# Substitutions in a minibinder against an HTH marR-type domain-containing protein

The target is an HTH marR-type domain-containing protein.

Target sequence: MAIKETELIKLFFRTKPVRMLVTLKKGPKYATQVSKEIDCTYSHTIKLLDEFEELNLVTFKKQGRIKIINLTEDGEDLAHSVEGTLMKLSRIREKNKEE

Starting binder sequence: DFKKELSKRLDKYIEVYDELIKNEPENAELFKEFKKVSKEAKRMLEKYADDEEVDEKMKKKVYYSAILAMLQFQIIMELLEQ

Backbone model:
């Protein structure tokens, strides 16, 4: 794992990594699709994807001139945990709303 | 120091969860669950992060544990705030 520790703090202190994981859990995507779905510039999307690859959360597969992004097993596990957290918190908000 | 900075962040998360447990007792079991994730991430960080003899598999577990704790906290603060 070659990513610097300070990069970990910067990378994961924002909501964009959460959106990245949730989006990619839906299935393989092109980088332009990811950019649109996480509401981020293409440049920042590529930077984030490169950092995810360094962490072994995603892989890139080249089909012709196009890159397809997939979650790894570790990426799938993390995305599953993040989705579980989101679901648990949405149930709390529904309960508080009924009060 | 990265290790110290991350450890301080995890301590802060634990403090916030303790306040949430106290102030929202109906959701305390869920906040205790998140607190445990942050405490485990801190324990693994303190024990293994700087140890050059720890294998790559354990180092990955340390970082993924910390990543999950940070993402959970961020989700909680964003969703509960709004």
């Amino acid at each position: 794992m070659a990513i610097k520790e300070t990069e970990l703090i910067k990378l994961f202190f924002r909501t964009k990594p959460v959106r990245m994981l949730v989006t990619l859990k839906k299935g393989p995507k092109y980088a332009t699709q990811v950019s649109k779905e996480i509401d981020c510039t293409y440049s920042h999307t590529i930077k984030l994807l490169d950092e995810f690859e360094e962490l072994n959360l995603v892989t890139f597969k080249k089909q012709g001139r196009i890159k397809i992004i997939n979650l790894t097993e570790d990426g799938e596990d993390l995305a599953h945990s993040v989705e579980g957290t989101l679901m648990k918190l949405s149930r709390i908000r529904e309960k508080n709303k009924e009060e | 120091d990265f290790k110290k900075e991350l450890s301080k962040r995890l301590d802060k998360y634990i403090e916030v969860y303790d306040e949430l447990i106290k102030n929202e007792p109906e959701n305390a079991e869920l906040f205790k669950e998140f607190k445990k994730v942050s405490k485990e991430a801190k324990r693994m960080l303190e024990k293994y992060a700087d140890d050059e003899e720890v294998d790559e598999k354990m180092k990955k577990k340390v970082y993924y544990s910390a990543i999950l704790a940070m993402l959970q906290f961020q989700i909680i603060m964003e969703l509960l705030e709004q």

All structures and binding outcomes here are computer predictions, not measurements.

## Phe2→Leu + Ile76→Thr

Phe2, in the binder's first helix, rests against target Glu5, Thr6, Leu8 and Ile9. Ile76, in its third helix, touches target Leu89. With both replaced, predicted binding is essentially unchanged, and the starting sequence remains the working design.

Leu2 shifts to target Thr6 and Lys10, while Thr76 still reaches Leu89. Neither original side chain appears indispensable.

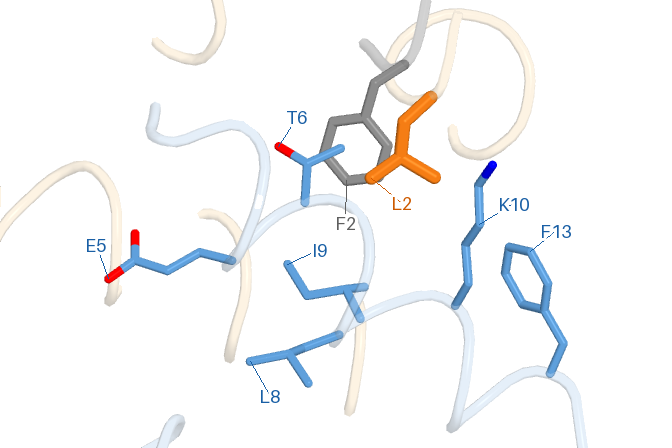
Phe2→Leu near target Glu5, Thr6, Ile9 and Lys10, with the old side chain gray, the new one orange and target residues blue. In every panel, a dashed line is a polar contact in that particular model; the text follows the consensus of the predictions, so the two can differ.

## Phe34→Leu + Tyr63→Ile + Gln82→Ser

Phe34, in the second helix, lies against target Thr85 and Leu89. Tyr63, in the third, contacts target Met1 and Leu8 and hydrogen-bonds to Glu5. The terminal Gln82 grazes target Arg93. The modelled interaction gets stronger, and this candidate becomes the working design.

Leu34 only brushes Thr85, Ile63 settles against target Ile3, Glu5 and Ile9, and Ser82 hydrogen-bonds to Arg93. Trimming two aromatic rings may let the helices seat better, but the contributions cannot be separated.

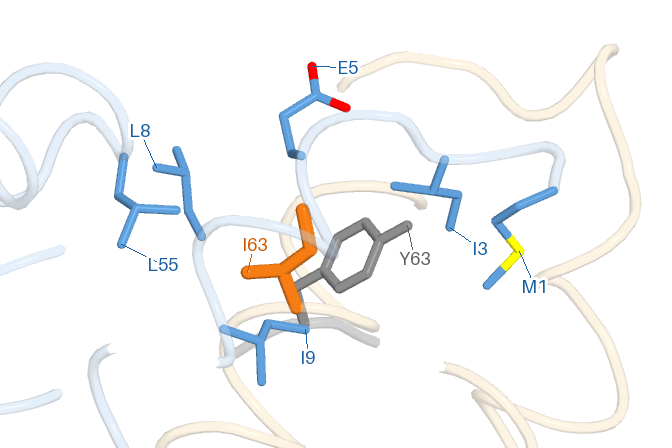
Tyr63→Ile among target Met1, Ile3, Glu5, Leu8 and Ile9.

## Glu33→Leu + Tyr48→His

Both positions are in the binder's second helix. Glu33 forms a salt bridge with target Lys88, whereas Tyr48 has no lasting contact with the target. Predicted affinity is much lower, so neither substitution is kept.

Leu33 cannot pair with the lysine's charge and hardly reaches it, and His48 stays off the interface. Binder Tyr64 and Gln74 also lose hydrogen bonds to the target backbone. The missing salt bridge need not be the cause, since either substitution could affect how the binder's own helices sit together.

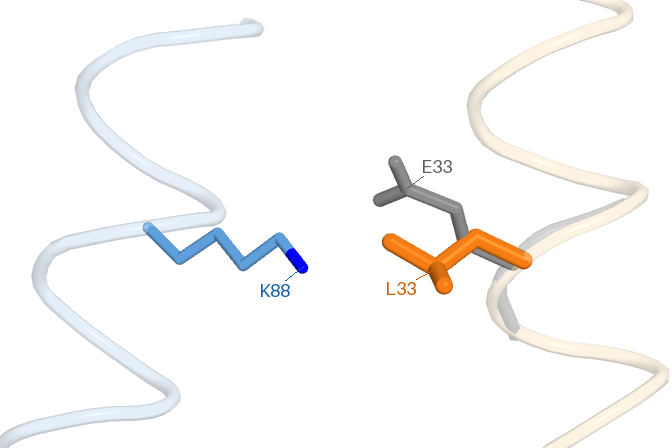
Glu33→Leu beside target Lys88, with the old binder superposed on the new pose.

## Glu5→Gln + Leu68→Asn

The binder's Glu5, in the first helix, just grazes target Phe13. Leu68, in the third, sits against target Leu78 and Ser81. This candidate is predicted to bind more tightly, and both substitutions enter the working design.

Gln5 makes no persistent contact. Asn68 keeps the contact with Leu78 and hydrogen-bonds to Ser81, while binder Gln72 gains bonds to that serine's side chain and backbone. An amide plausibly suits the serine hydroxyl better than leucine does, though removing the charge at position 5 may also contribute.

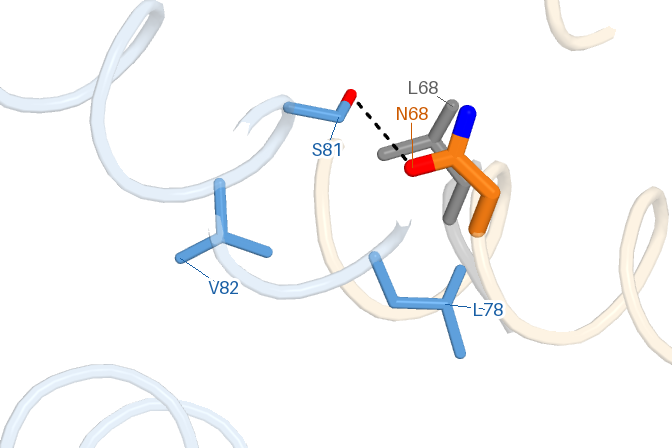
Leu68→Asn next to target Leu78, Ser81 and Val82.

## Leu34→Trp + Ile67→Thr

Binder Leu34 makes only glancing contact with target Thr85, while Ile67, in the third helix, nestles against target Phe12 and Leu55. Predicted binding is sharply reduced, and the pair is dropped.

Trp34 reaches target Thr85, Lys88 and Leu89, and Thr67 touches Phe12 and Leu78. Binder Tyr64 loses its hold on target Leu55 and Leu57. The bulky indole may wedge the helices apart, or the threonine hydroxyl may fit poorly in a hydrophobic patch.

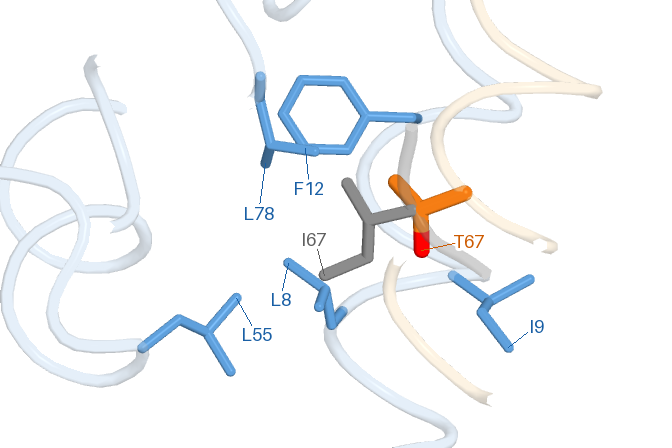
Ile67→Thr among target Phe12, Leu55 and Leu78.

## Tyr64→Leu

Tyr64, in the binder's third helix, lies against target Leu57 and Asp74 and hydrogen-bonds to both Asp74 and the backbone of Leu55. With leucine here the modelled interaction gets weaker, so tyrosine stays.

Leu64 still touches Leu57 and Asp74 but has no hydroxyl to form the hydrogen bonds. Binder Leu71 also slips away from target Pro17 and Leu21. This single substitution suggests that the site needs tyrosine's reach and polar tip as well as its bulk.

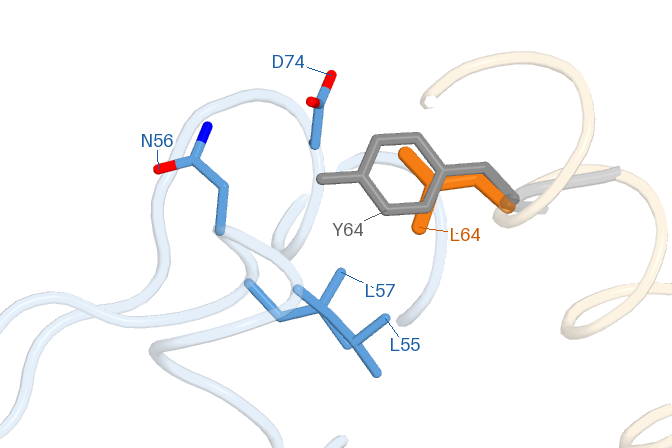
Tyr64→Leu beside target Leu55, Leu57 and Asp74.

## Gln74→Arg + Glu78→Asp

Late in the binder's third helix, Gln74 hydrogen-bonds to the backbone of target Phe13, and Glu78 brushes target Thr15 and Arg19. Predicted affinity is higher, and the working design takes on both substitutions.

Arg74 preserves the backbone bond and lays its long side chain along target Arg14, Thr15 and Val18. The shorter Asp78 hydrogen-bonds to Thr15. One helical turn apart, the pair seems to fit this stretch of the target more closely, though neither is tested alone.

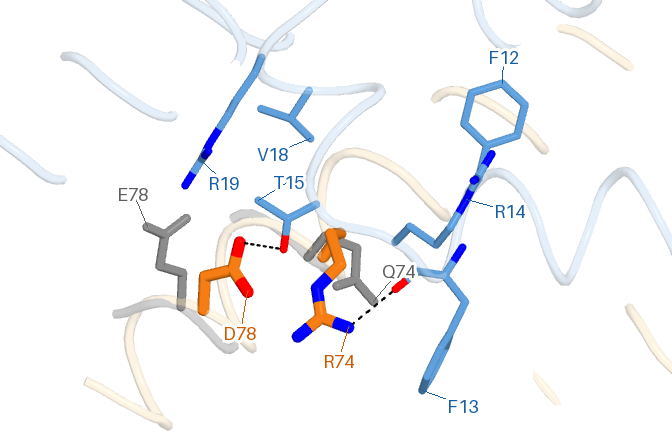
Gln74→Arg + Glu78→Asp facing target Phe13, Arg14, Thr15, Val18 and Arg19.

## Leu30→Val + Gln72→Ile

Leu30, in the binder's second helix, leans on target Lys88 and Leu89. Gln72, in the third, hydrogen-bonds to target Ser81 and Thr85. The candidate is predicted to bind far more weakly and is set aside.

The binder shifts position, leaving Val30 against target Ile92 and Ile72 against Thr85 and Leu86. Isoleucine cannot reproduce the amide's hydrogen bonds, a likely cost, although shortening residue 30 could matter too.

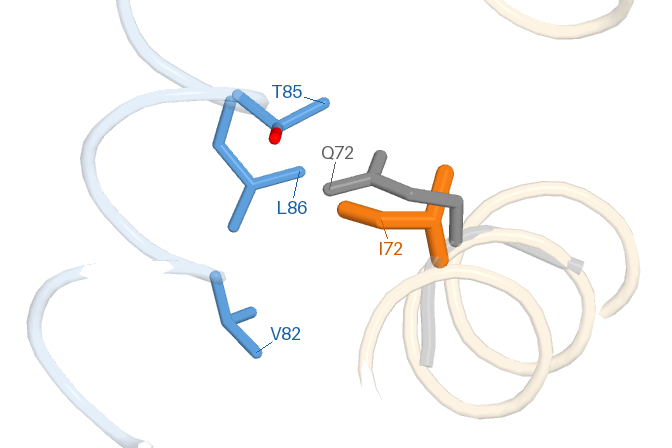
Gln72→Ile near target Val82, Thr85 and Leu86, with the old binder superposed on the new pose.

## Asn68→Pro

Binder Asn68 touches target Leu78 and hydrogen-bonds to Ser81 from the middle of the third helix. Proline here leaves predicted binding greatly reduced, and Asn68 is retained.

The model finds no reliable placement for this binder, so its contacts cannot be read. Proline lacks a backbone NH and probably distorts the helix that carries most of the interface, besides removing the side-chain amide.

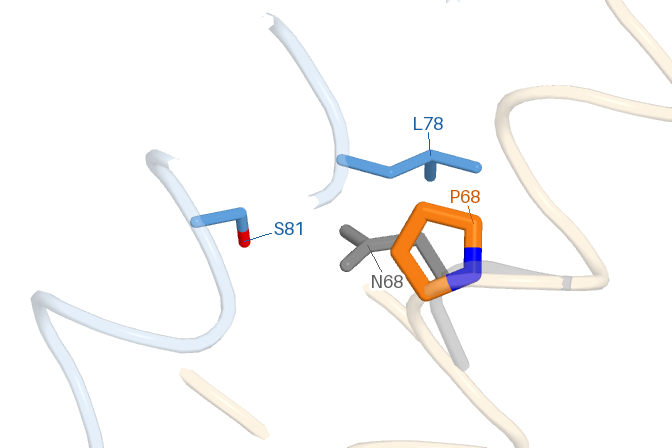
Asn68→Pro near target Leu78 and Ser81, with the variant superposed on the earlier design's pose.

## Leu30→Gln + Leu71→Phe

Binder Leu30 contacts target Lys88 and Leu89. Leu71, in the third helix, fills a hydrophobic pocket lined by target Phe12, Pro17, Val18, Leu21, Leu78 and Val82. The modelled interaction gets much weaker, and both leucines stay.

The binder is displaced, with Gln30 on target Ile92 and Phe71 touching only Val18, Val82 and Leu86. The rigid ring may not fit where leucine does, but the polar residue at position 30 could share the blame.

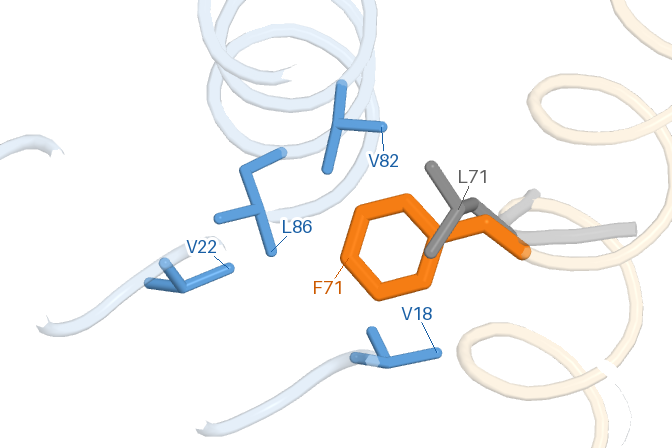
Leu71→Phe among target Val18, Val22, Val82 and Leu86, with the old binder superposed on the new pose.

## Gln72→Ile

Here Gln72, the binder's hydrogen-bonding partner for target Ser81 and Thr85, is replaced on its own. Predicted affinity is again far lower, and the working design keeps glutamine.

Ile72 merely rests on Thr85, and the binder shifts, losing contacts as distant as that between its Phe2 and target Glu5. This substitution is therefore enough to cause a large drop without Leu30→Val. The glutamine's hydrogen bonds probably help hold the third helix in register.

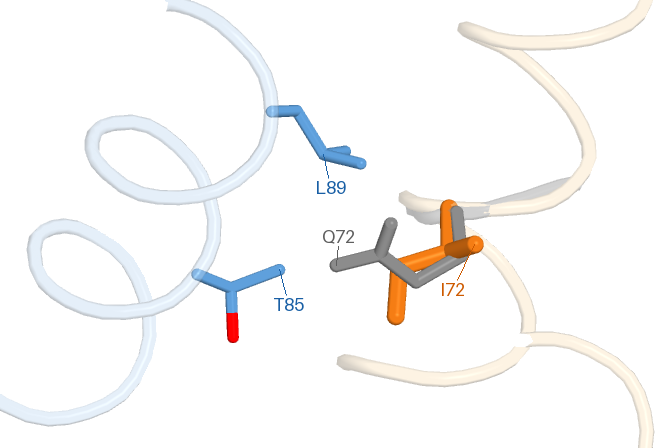
Gln72→Ile beside target Thr85 and Leu89, with the old binder superposed on the new pose.

## Glu33→Thr + Lys60→Asn

Binder Glu33 pairs with target Lys88, and Lys60, early in the third helix, skims target Met1 and Asn56. Predicted binding holds about level, and the working design is left as it is.

Thr33 has no stable target contact, and Asn60 only grazes Met1. The salt bridge thus looks dispensable, as exposed ones often are, and its loss alone is unlikely to explain the result for Glu33→Leu + Tyr48→His.

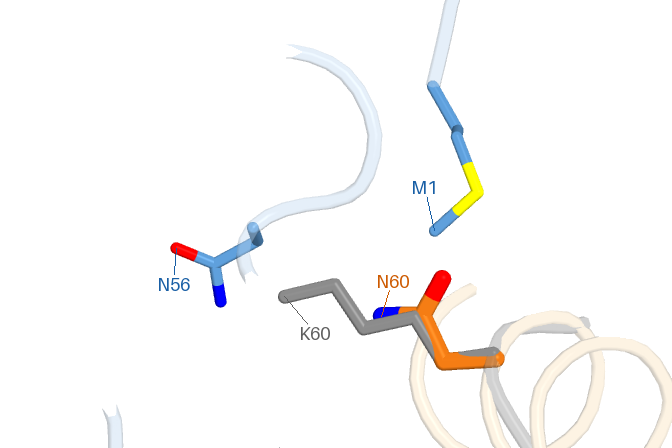
Lys60→Asn near target Met1 and Asn56.

## Asn27→Tyr

Asn27, near the start of the binder's second helix, touches target Ile92. With tyrosine in its place, predicted binding is improved, and Tyr27 joins the working design.

The ring covers both target Leu89 and Ile92, and neighbouring binder Glu26 gains a hydrogen bond to target Asn96. This gain belongs to a single substitution, and probably arises because an aromatic side chain buries more of the hydrophobic patch than a small amide can.

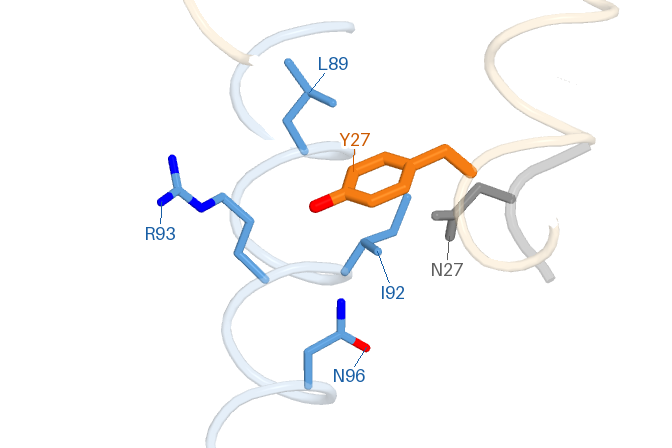
Asn27→Tyr against target Leu89, Ile92, Arg93 and Asn96.

## Ser7→Ile + Leu34→Phe + Lys60→His

Ser7, in the binder's first helix, has no regular target contact, and Leu34 brushes target Thr85. In the current model, binder Lys60 forms a salt bridge with target Asp74. The candidate is predicted to bind more weakly and is not carried forward.

Ile7 stays off the interface, Phe34 presses on Thr85, and His60 trades the salt bridge for contact with target Met1. Binder Gln72 loses a hydrogen bond to target Ser81. Because Asn60 was tolerated earlier, renewed bulk at position 34 is a plausible cause, though not an isolated one.

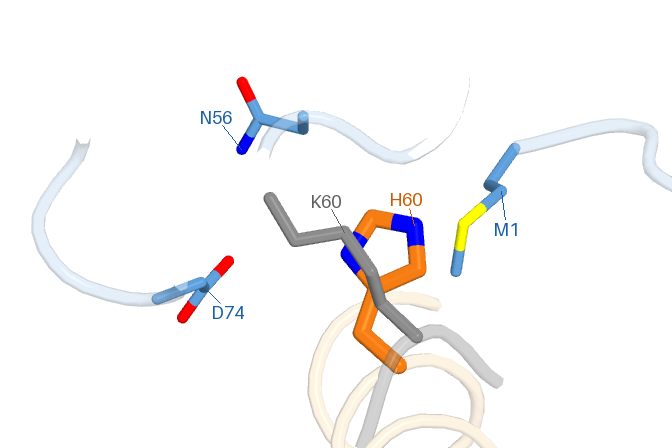
Lys60→His near target Met1, Asn56 and Asp74.

## Tyr64→Pro + Leu71→Ala

Binder Tyr64 contacts target Met1 and Leu57 and hydrogen-bonds to Asp74 and the Leu55 backbone. Leu71 occupies the pocket between target Phe12, Val18 and Val82. Predicted affinity falls steeply, and neither substitution is adopted.

The binder moves, Pro64 has no lasting target contact, and Ala71 reaches only Val18. Losing the tyrosine, emptying the pocket and placing proline in a helix could each account for part of the drop.

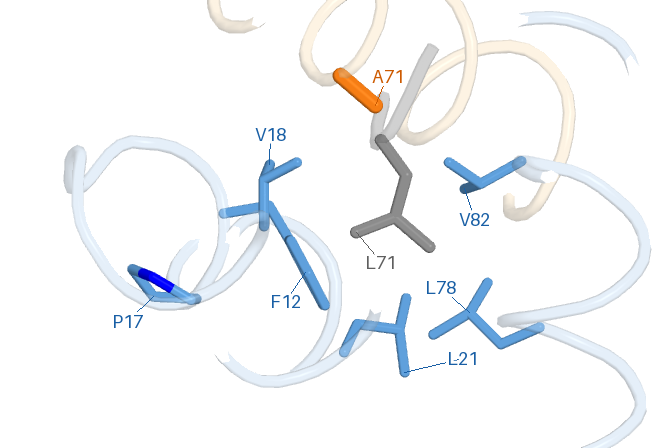
Leu71→Ala within target Phe12, Pro17, Val18, Leu21, Leu78 and Val82.

## Arg9→Lys + Leu34→Ile + Asp78→Asn

Arg9, in the binder's first helix, lies on target Ile9. Binder Leu34 grazes target Thr85, and Asp78 touches and hydrogen-bonds to target Thr15. The modelled interaction is about as strong as before, so the working design stands.

Lys9 still meets Ile9, Ile34 still grazes Thr85, and Asn78 keeps the bond to Thr15. These conservative swaps preserve each role, suggesting that hydrogen bonding matters more than charge at position 78.

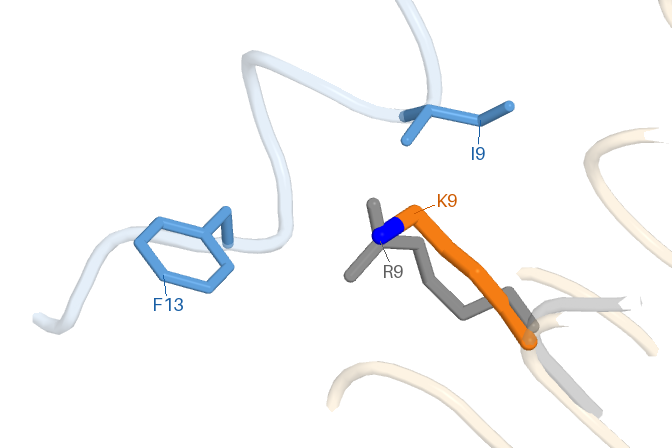
Arg9→Lys beside target Ile9 and Phe13.

## Phe2→His + Asn68→Val + Met70→Leu

Binder Phe2 touches target Glu5, and Asn68 contacts target Leu78 and hydrogen-bonds to Ser81. Met70, also in the third helix, stretches across target Leu8, Ile9 and Phe12. Predicted binding is heavily reduced, and all three substitutions are discarded.

His2 moves to target Thr6, Val68 touches Ser81 without bonding, and Leu70 contacts Phe13 instead of methionine's partners. Binder Tyr64 also loses its grip on target Leu55 and Leu57. Since Leu2 was tolerated, the branched replacements in the third helix are the likelier causes, though histidine cannot be excluded.

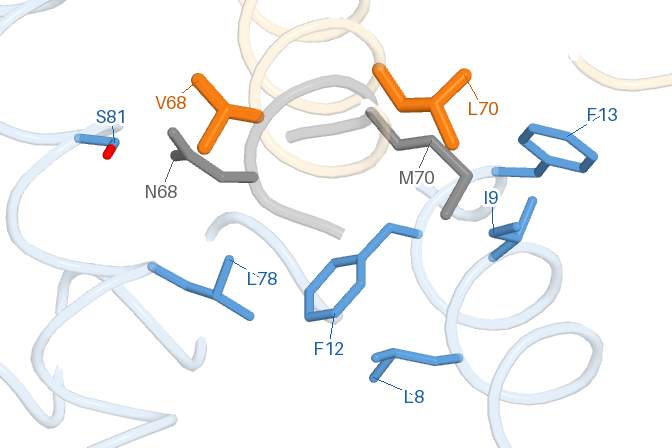
Met70→Leu + Asn68→Val facing target Leu8, Ile9, Phe12, Phe13, Leu78 and Ser81.

## Ile63→Val + Gln72→Ile + Ile75→Arg

Along the binder's third helix, Ile63 now touches target Met1, Gln72 bonds to target Ser81 and Thr85, and Ile75 sits among target Val18, Val82, Thr85 and Leu86. The modelled interaction becomes far weaker, leaving the working design in place.

In the shifted complex, Val63 meets target Glu5, Leu8 and Ile9, and Ile72 meets Thr85 and Leu89. Arg75 lies on Leu86 and Leu89, close to the like charge of target Arg93. That looks unfavorable, but Gln72→Ile alone causes a large drop, so the arginine's own cost is unknown.

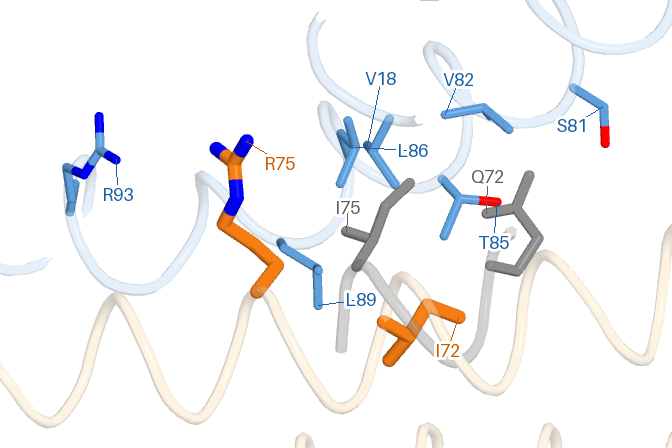
Ile75→Arg + Gln72→Ile near target Ser81, Thr85, Leu86, Leu89 and Arg93.

## Ile76→Thr

Binder Ile76 rests against target Leu89. Replacing it alone leaves predicted affinity about the same, and isoleucine is kept.

Thr76 no longer holds that contact, while binder Leu34 moves closer to target Thr85. With binder Tyr27 also covering Leu89, position 76 appears to contribute little.

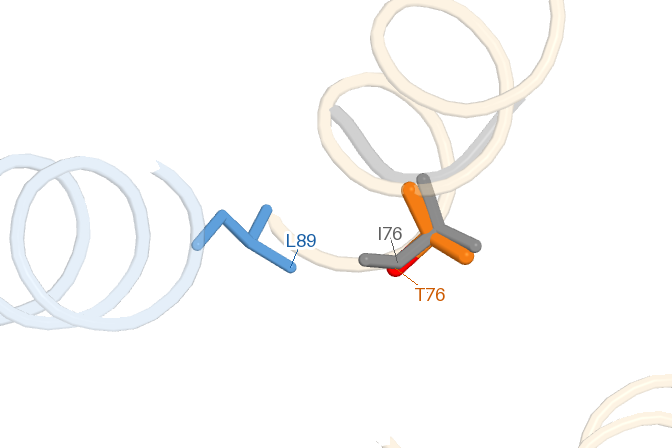
Ile76→Thr beside target Leu89.

## The resulting design and what the predictions favor

The best design is the one reached with Asn27→Tyr. It also carries Glu5→Gln, Phe34→Leu, Tyr63→Ile, Leu68→Asn, Gln74→Arg, Glu78→Asp and Gln82→Ser. It is predicted to bind far more tightly than the starting design, with a confidently modelled interface.

Final binder sequence: DFKKQLSKRLDKYIEVYDELIKNEPEYAELFKELKKVSKEAKRMLEKYADDEEVDEKMKKKVIYSAINAMLQFRIIMDLLES

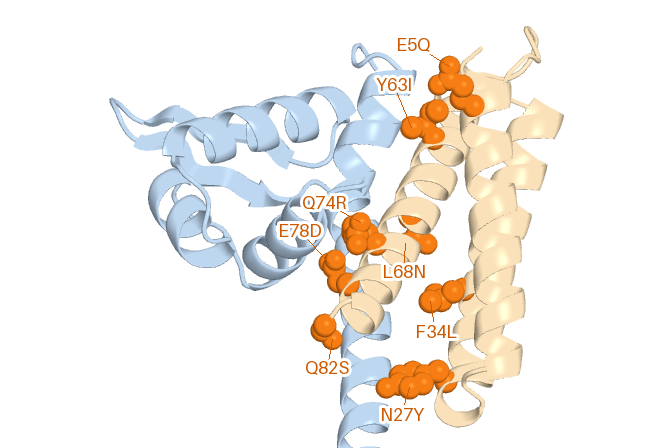
The final complex, with the target pale blue, the binder pale orange and side chains that differ from the start shown as orange spheres.

The predictions favor an unbroken third helix with a hydrophobic core. Binder Leu71 fills the pocket around target Phe12, Val18 and Val82, flanked by binder Ile67, Met70 and Ile75. Support for these exact side chains comes from combined substitutions.

Beside that core, they favor well-placed hydrogen bonds. The clearest cases are binder Tyr64, bonding to target Asp74 and the Leu55 backbone, and binder Gln72, bonding to target Ser81 and Thr85. Asn68 adds another amide at that serine. Farther along, the favored arrangement has Arg74 lying along target Phe13 to Val18, and aspartate or asparagine at binder position 78 bonding to target Thr15.

On the second helix, the models favor tyrosine at 27 over target Leu89 and Ile92, leucine at 30 and a modest aliphatic residue at 34. Binder positions 2, 9, 33, 60 and 76 each tolerate at least one alternative.

The changes to avoid, as predicted, are proline within the third helix and aliphatic replacements for Tyr64 or Gln72. Less certainly, the predictions also disfavor aromatic bulk at 34, a larger or smaller residue at 71, and polar or charged side chains at 67 and 75.